# Mutations in a minibinder against a Siphonobacter PE-PGRS family protein

The target was a PE-PGRS family protein from Siphonobacter, or possibly one domain of it.

Target sequence: MSDVASRKKGTLRVIIAGLMIVGLTRSQQEPPPFYFEYETSYSIPAGLIDEASGIADSRSMPGHLWVQEDGNNPSRLSLISYQGQLRGRIQLPFPNRDWEDMDLFYDKNSKSNYIYIADTGDNLRQYPEYYIYRFKEPESIHEEVKEYERIVFYYPEGSRDTEAILIEPTTQDIYVITKSPGFSKLYKIAFPQKYDSPIPAMYVCDLPMYMITSGDFSADGKQIILRNYTTMYLWQRDDVNEPIQDVIYSSYKLMLPYVFEPQGESVCFEKNGKGYFTLSEKLKYLPMQLFYFAKK

Starting binder sequence: MDEELEEFRRKFRSARNEREFAVTAALFFRDFFEKVKDPEIEEKFEKLMEILRKYFANGYVSPDEFEEMKRLVEEILDMLEEEERRRR

Here is the predicted structure of the unmutated complex.
Amino acid sequence: MSDVASRKKGTLRVIIAGLMIVGLTRSQQEPPPFYFEYETSYSIPAGLIDEASGIADSRSMPGHLWVQEDGNNPSRLSLISYQGQLRGRIQLPFPNRDWEDMDLFYDKNSKSNYIYIADTGDNLRQYPEYYIYRFKEPESIHEEVKEYERIVFYYPEGSRDTEAILIEPTTQDIYVITKSPGFSKLYKIAFPQKYDSPIPAMYVCDLPMYMITSGDFSADGKQIILRNYTTMYLWQRDDVNEPIQDVIYSSYKLMLPYVFEPQGESVCFEKNGKGYFTLSEKLKYLPMQLFYFAKK
Amino acid sequence: MDEELEEFRRKFRSARNEREFAVTAALFFRDFFEKVKDPEIEEKFEKLMEILRKYFANGYVSPDEFEEMKRLVEEILDMLEEEERRRR
Repeated sequence: MSDVASRKKGTLRVIIAGLMIVGLTRSQQEPPPFYFEYETSYSIPAGLIDEASGIADSRSMPGHLWVQEDGNNPSRLSLISYQGQLRGRIQLPFPNRDWEDMDLFYDKNSKSNYIYIADTGDNLRQYPEYYIYRFKEPESIHEEVKEYERIVFYYPEGSRDTEAILIEPTTQDIYVITKSPGFSKLYKIAFPQKYDSPIPAMYVCDLPMYMITSGDFSADGKQIILRNYTTMYLWQRDDVNEPIQDVIYSSYKLMLPYVFEPQGESVCFEKNGKGYFTLSEKLKYLPMQLFYFAKK
Repeated sequence: MDEELEEFRRKFRSARNEREFAVTAALFFRDFFEKVKDPEIEEKFEKLMEILRKYFANGYVSPDEFEEMKRLVEEILDMLEEEERRRR
């Protein structure tokens, strides 16, 4: 019997191991058997959508993305094709104080898609409460949105600037991510969310990234993307009941590719799981670009 | 001299590896590109952007490309510091 193979095969116990109590400190599994690869990009002409901060893959109009702008006072969403062509806009019947992100959620009970918009920006930390609006996804760009719900929440610890929203697809819990000195922080607003009184956001954990600007769950709830301006990570869970904080700190952290975007503030999964999109704000004369990365 | 420029110069000098340098360059780009009015500096930022795009898409650049990234950063820092002095 040759023990040589086992020694060469990375049991490397002598070298690594000793200390390798290390095996006990490594909570991550092996890398997933897939990767993502840049596939396409399209420029969006200046003046059409200049301040994109949230995107979501439309379910009612396949091959299209909803785009949410910040900084502007118009309460609207724009619809673009996967090729970056503006198809139209919808006006929304609720105010834009400081919209920062959006997400789309499929409700299996009503068999309807809902758009969530996070009115949560607070760079000066001056507001006592924040809003999340939800409404049924329009079936066409010409449908008027007349009905919506407003979720009101607050941070028991005081005002926070909140950059990202993610809706957990199996529980309908709402996660929000704050920008703070140091690591970004994850808070939860648990389902069912009441519409008639403010809800305290529950601190969940620090996230292992600074200055997170966006994130998304895959439609099946098994993958989580988080990004900031320079870095994008994906985590995978096989059990959708595993708490997000455990997934982030115990699962393999896959670094995702992206094309550098000076104001890279948004990411979303393609709903069929075949890839993800990124979109940035316009910066001076540099055009916004919509990038798509395909799953191998 | 702008304290923000000095802070970035320190961060670039203290970068321990290519990734730390590239991340610092991306943040430098984000913080300064909109403020720039000099077309020569804008052109250098655009060249820097091309290298950063390769780096973040592939996870690396060639040694020559990394040296060019460092050169561009140094040139931009020098030009911005000179611009700041002239505003006095």

All structures and binding outcomes here were predicted from models of the interface, and none was measured.

## Phe33 to Ile and Phe56 to Tyr

This mutant was predicted to bind much more weakly than the starting design. The binder's Phe33, in helix 2, had lain against target residues Leu283 to Leu286 and hydrogen-bonded through its backbone to Lys284, whereas Ile reached only Lys284 and Tyr285. In helix 3, Tyr56 added contact with target Val259 but lacked the backbone hydrogen bond between Phe56 and target Tyr258. Either mutation could have been responsible, and neither was kept.

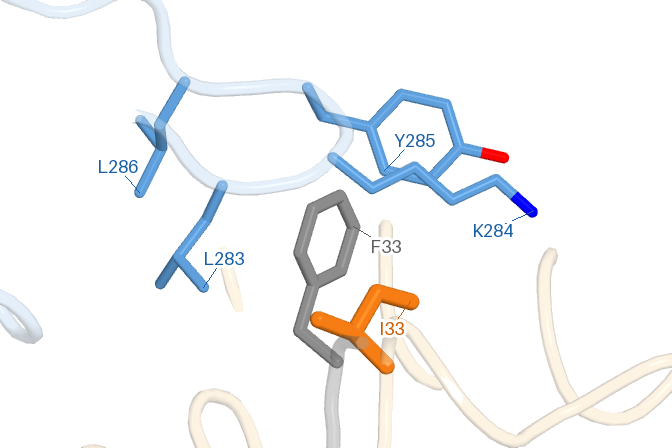
Phe33 to Ile beside target residues Leu283 to Leu286, with the old side chain gray, the new one orange and the target blue. Here and below, any dashes link polar atoms that lie close in one sampled model; the description keeps to bonds found in a majority of the models.

## Arg53 to Asn

Asn at this helix 3 position was expected to hurt binding. Arg53 had rested on target Val259 and Phe260, hydrogen-bonding to the Phe260 backbone and to Gln289. Asn retained only the bond to Phe260, probably because it was too short for the rest, and the binder shifted on the target. Arg stayed.

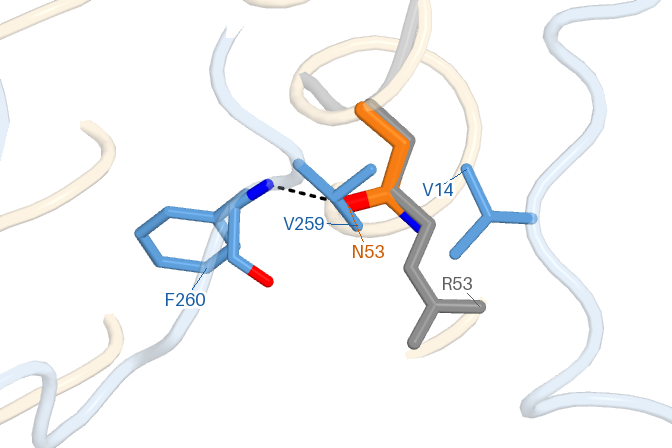
Arg53 to Asn near target Val259 and Phe260, with the old binder laid onto the new pose.

## Glu46 to Asp and Ala57 to Tyr

Together, these helix 3 mutations were predicted to stabilize the complex. Asp46 touched and hydrogen-bonded to target Tyr285, just as Glu had. Tyr57 gave up alanine's backbone hydrogen bond to target Tyr258, but packed against target Tyr38, Pro257 and Phe293 and bonded to the Tyr38 backbone. Covering this hydrophobic patch plausibly helped, although the mutations were not separated here. The mutant became the best design so far.

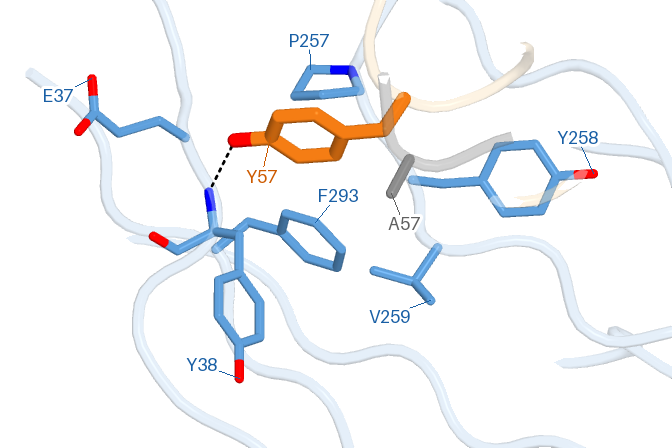
Ala57 to Tyr among target Tyr38, Pro257, Tyr258 and Phe293.

## Tyr57 to Leu

With Leu at position 57, the binder was predicted to bind more tightly still. Leu stayed against target Tyr38, though without the hydrogen bond, and traded Pro257 and Phe293 for the target's Tyr258 and Val259. Binder Phe56 regained its backbone bond to Tyr258, while some packing elsewhere was lost. The more compact side chain may have let the helix settle better against this target loop. Leu57 was carried forward with Asp46.

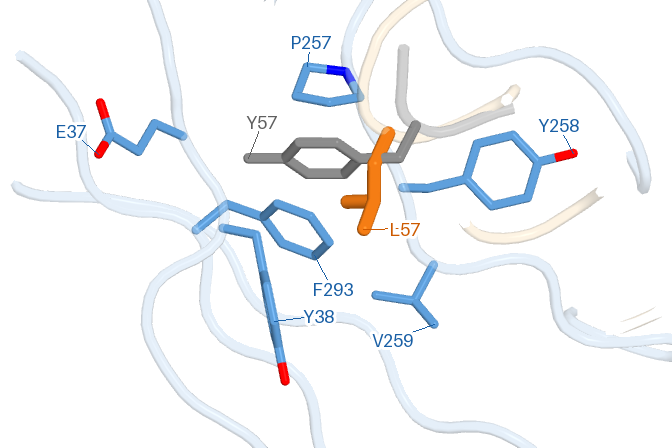
Tyr57 to Leu near target Tyr38, Tyr258, Val259 and Phe293.

## Glu42 to Asp

Shortening this helix 3 acid left predicted binding essentially unchanged. Like Glu, Asp formed a salt bridge with target Lys284, lay against target Tyr285 and hydrogen-bonded to it through the backbone. Either length apparently sufficed, and the best design so far retained Glu42.

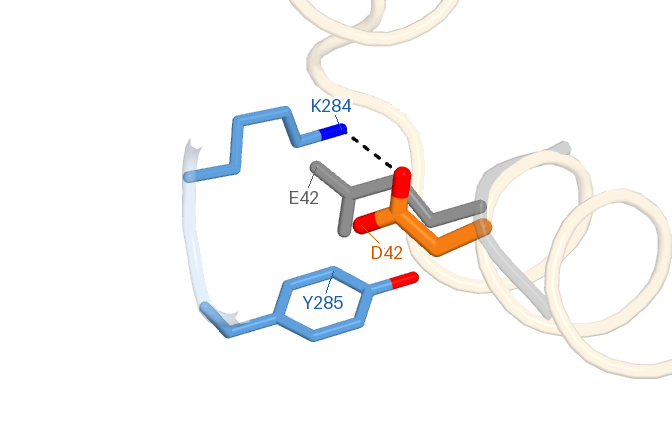
Glu42 to Asp beside target Lys284 and Tyr285.

## Met49 to Lys

Lys in this part of helix 3 was predicted to destabilize the complex severely. Met49 had nestled against target Phe260, Pro262 and Leu286, but the mutant could not be placed reliably on the target. The likely cause was the cost of burying a charge among nonpolar side chains, and the mutation was discarded.

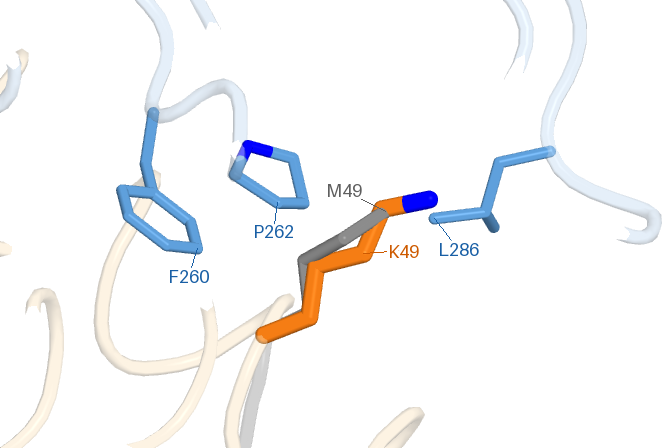
Met49 to Lys near target Phe260, Pro262 and Leu286, with the mutant laid onto the earlier design's pose.

## Arg19 to Phe and Arg53 to Asn

This pair was expected to hurt considerably. In helix 2, Phe19 preserved arginine's contact with target Met255 but could not hydrogen-bond to target Thr231. Asn53 again held only the target's Phe260 backbone. New packing elsewhere along helix 2 evidently did not compensate. Asn53 had already been unfavorable alone in the starting design, so it probably contributed, and both arginines remained.

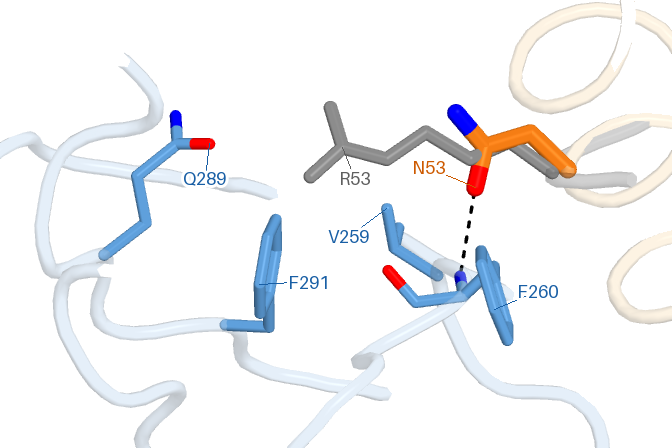
Arg53 to Asn near target Val259, Phe260 and Gln289.

## Ala26 to Ser and Leu57 to Met

The resulting mutant was predicted to bind far more weakly than the best design so far. Ser26, in helix 2, still touched target Phe260, but brought a polar hydroxyl to a nonpolar ring. Met57 exchanged target Tyr258 for Phe293, and the backbone bonds from binder Phe56 to Tyr258 and binder Glu42 to target Tyr285 disappeared. The loss could not be assigned to either mutation, and both were dropped.

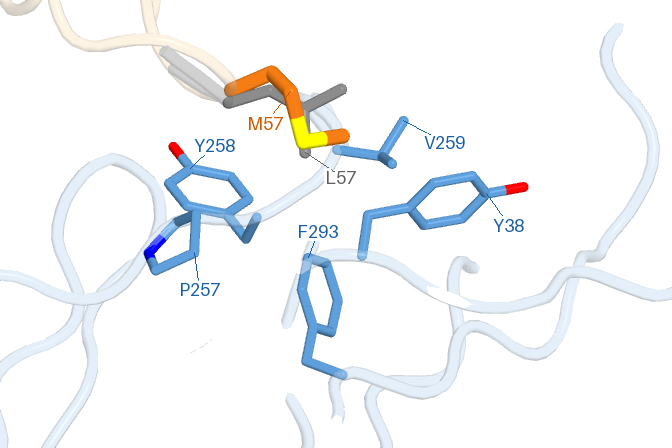
Leu57 to Met among target Tyr38, Tyr258, Val259 and Phe293.

## Val23 to Thr

Thr at this helix 2 position was expected neither to help nor to hurt appreciably. Both residues rested on target Thr230, suggesting that their shared branched shape mattered more than polarity. Val23 was retained.

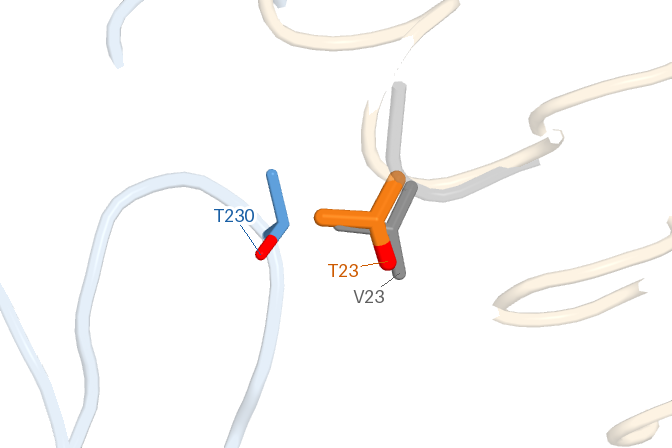
Val23 to Thr against target Thr230.

## Phe33 to Leu and Val36 to Ile

A large destabilization was predicted for this mutant. Leu33 only grazed target Leu283 and Tyr285, where Phe had covered the whole stretch from Leu283 to Leu286. In the adjoining binder loop, Ile36 preserved valine's backbone bond to target Lys284. The contacts pointed to the missing ring, as with Ile33, though neither replacement was examined alone. The pair was set aside.

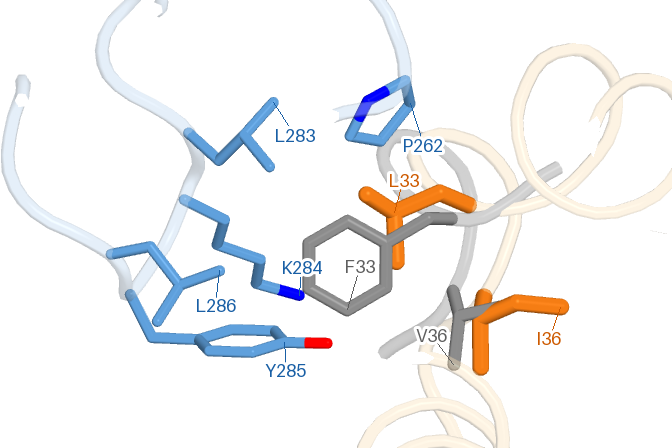
Phe33 to Leu and Val36 to Ile beside target residues Leu283 to Leu286.

## Arg19 to Phe

On its own, Phe19 was predicted to weaken binding. It again met target Met255 without bonding to Thr231, and the hydrogen bonds from binder Arg53 to target Gln289 and binder Phe56 to target Tyr258 were also lost. Nonpolar contact seemed a poor substitute for arginine's polar tip, so Arg19 stayed.

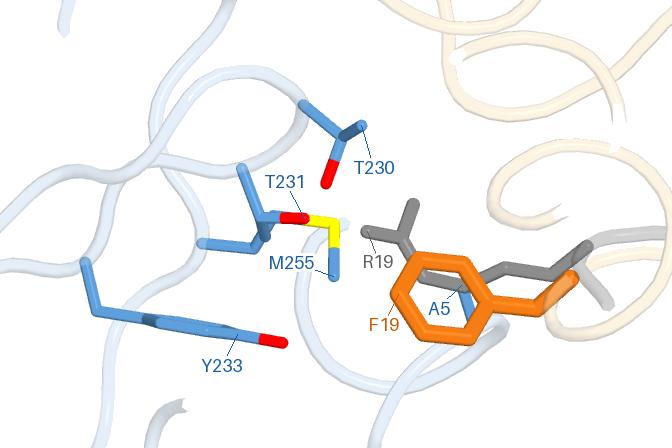
Arg19 to Phe near target Thr231 and Met255.

## Glu42 to Lys and Arg53 to Gln

These mutations were expected to hurt greatly, and no dependable bound arrangement emerged. Lys42 would have faced target Lys284 with a like charge, replacing a salt bridge, while Gln53 lacked the reach that had linked arginine to target Val259, Phe260 and Gln289. Both explanations were plausible, and neither mutation was adopted.

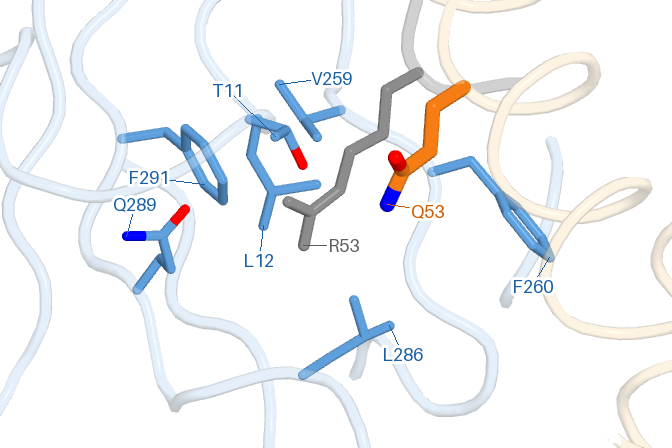
Arg53 to Gln near target Val259, Phe260 and Gln289.

## Glu34 to Tyr and Tyr60 to Asn

The binder was predicted to bind more weakly with this pair. In helix 2, Glu34 had touched target Leu283, whereas Tyr lay against target Pro262, Gln263 and Lys284. Neighboring binder Phe33 lost its hold on target Leu283 and Leu286, perhaps displaced by the new ring. Binder loop position 60 made no consistent target contact as either residue, so the contacts did not reveal its role. Both mutations were rejected.

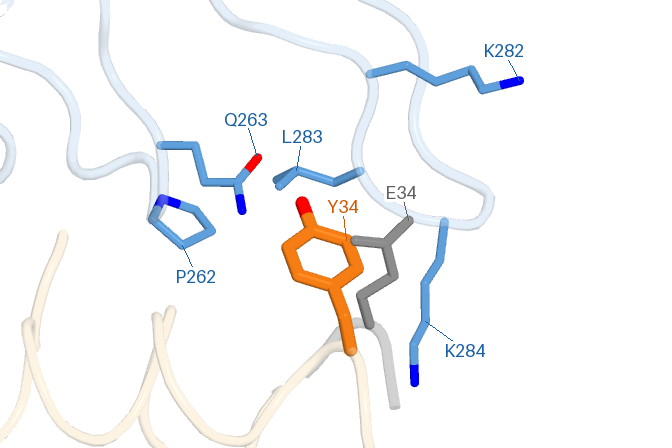
Glu34 to Tyr near target Pro262, Gln263, Leu283 and Lys284.

## Phe29 to Tyr and Phe56 to Met

This combination was predicted to destabilize the complex markedly, leaving its geometry uncertain. Phe29, in helix 2, had packed against target Phe260 and Pro262, and Phe56 against target Tyr258 and Phe260. Adding a hydroxyl to the first or removing the ring of the second may have spoiled the fit around Phe260. Both phenylalanines were kept.

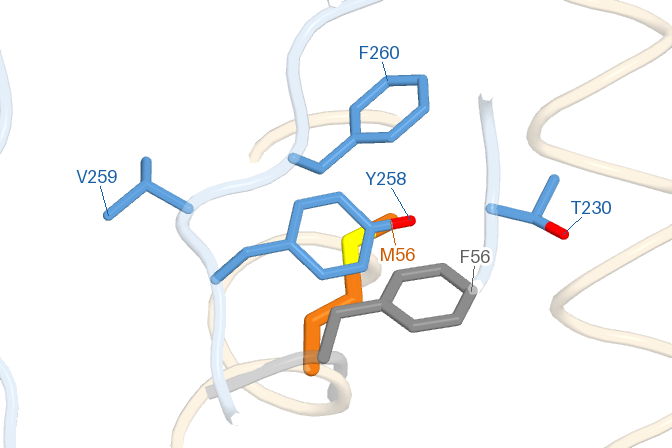
Phe56 to Met near target Tyr258 and Phe260, with the mutant laid onto the earlier design's pose.

## Ala26 to Lys and Leu52 to Phe

Much weaker binding was predicted for this mutant, whose placement on the target was unreliable. Ala26 and Leu52 had both contacted target Phe260, from helices 2 and 3 respectively. A long, charged Lys or a bulkier Phe could have crowded that ring, and the best design so far stood.

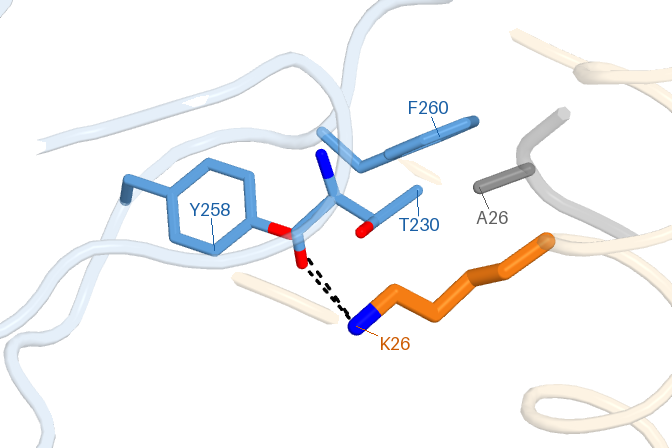
Ala26 to Lys near target Thr230, Tyr258 and Phe260.

## Leu57 to Ala

Restoring Ala57 was expected to hurt. Ala formed a backbone hydrogen bond with target Tyr258 but lost leucine's packing on target Tyr38, Tyr258 and Val259. Because Asp46 was present in both designs, the comparison isolated the benefit of Leu, which probably came from covering that patch. Leu57 stayed.

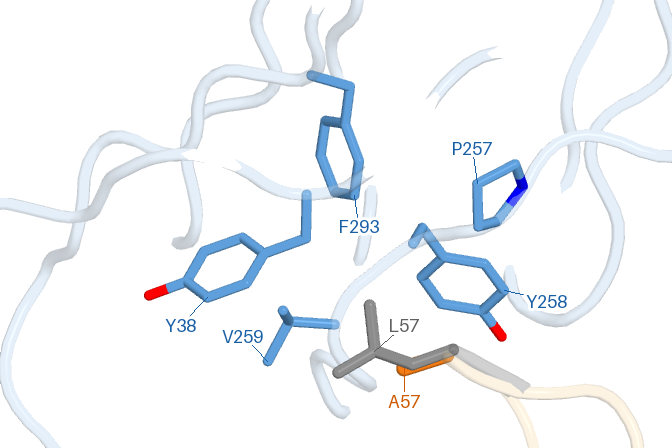
Leu57 to Ala near target Tyr38, Tyr258 and Val259.

## The resulting design

The best design overall carried Glu46 to Asp and Ala57 to Leu. Its interface was modelled with confidence, and it was predicted to bind much more tightly than the starting design.

Final binder sequence: MDEELEEFRRKFRSARNEREFAVTAALFFRDFFEKVKDPEIEEKFDKLMEILRKYFLNGYVSPDEFEEMKRLVEEILDMLEEEERRRR

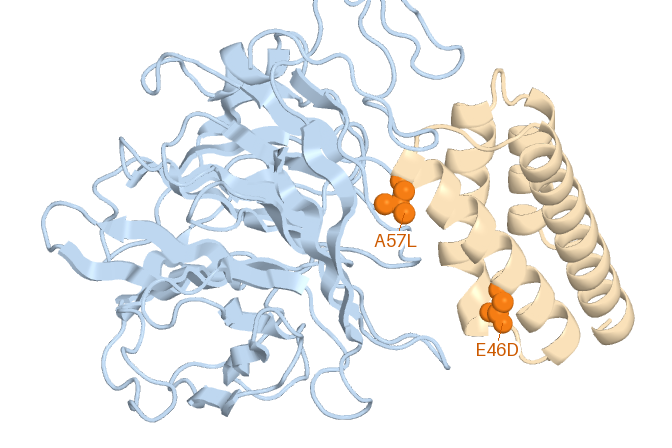
The final complex, with the target pale blue, the binder pale orange and the side chains that differ from the start as orange spheres.

## What the target wants from a binder

The predictions favored a close-fitting nonpolar surface around target Phe260, supplied by binder Ala26, Phe29, Met49, Leu52 and Phe56. They also favored Phe33 across the target loop from Leu283 to Leu286, although of these positions only 49 was mutated alone. At binder position 57, Leu suited the patch around target Tyr38 better than either Ala or Tyr.

Among polar contacts, the models preferred binder Arg19 near target Thr231 and Arg53 reaching target Gln289. Either acid served at position 42 opposite target Lys284, and both acids at position 46 bonded to target Tyr285. Position 23 accepted Val or Thr.

The clearest things to avoid were a charge at position 49 and the replacement of Arg19 by Phe or Arg53 by Asn. Paired mutations also argued, less directly, against reversing the charge at 42, removing the ring at 33, enlarging 34, or adding bulk or polarity around target Phe260.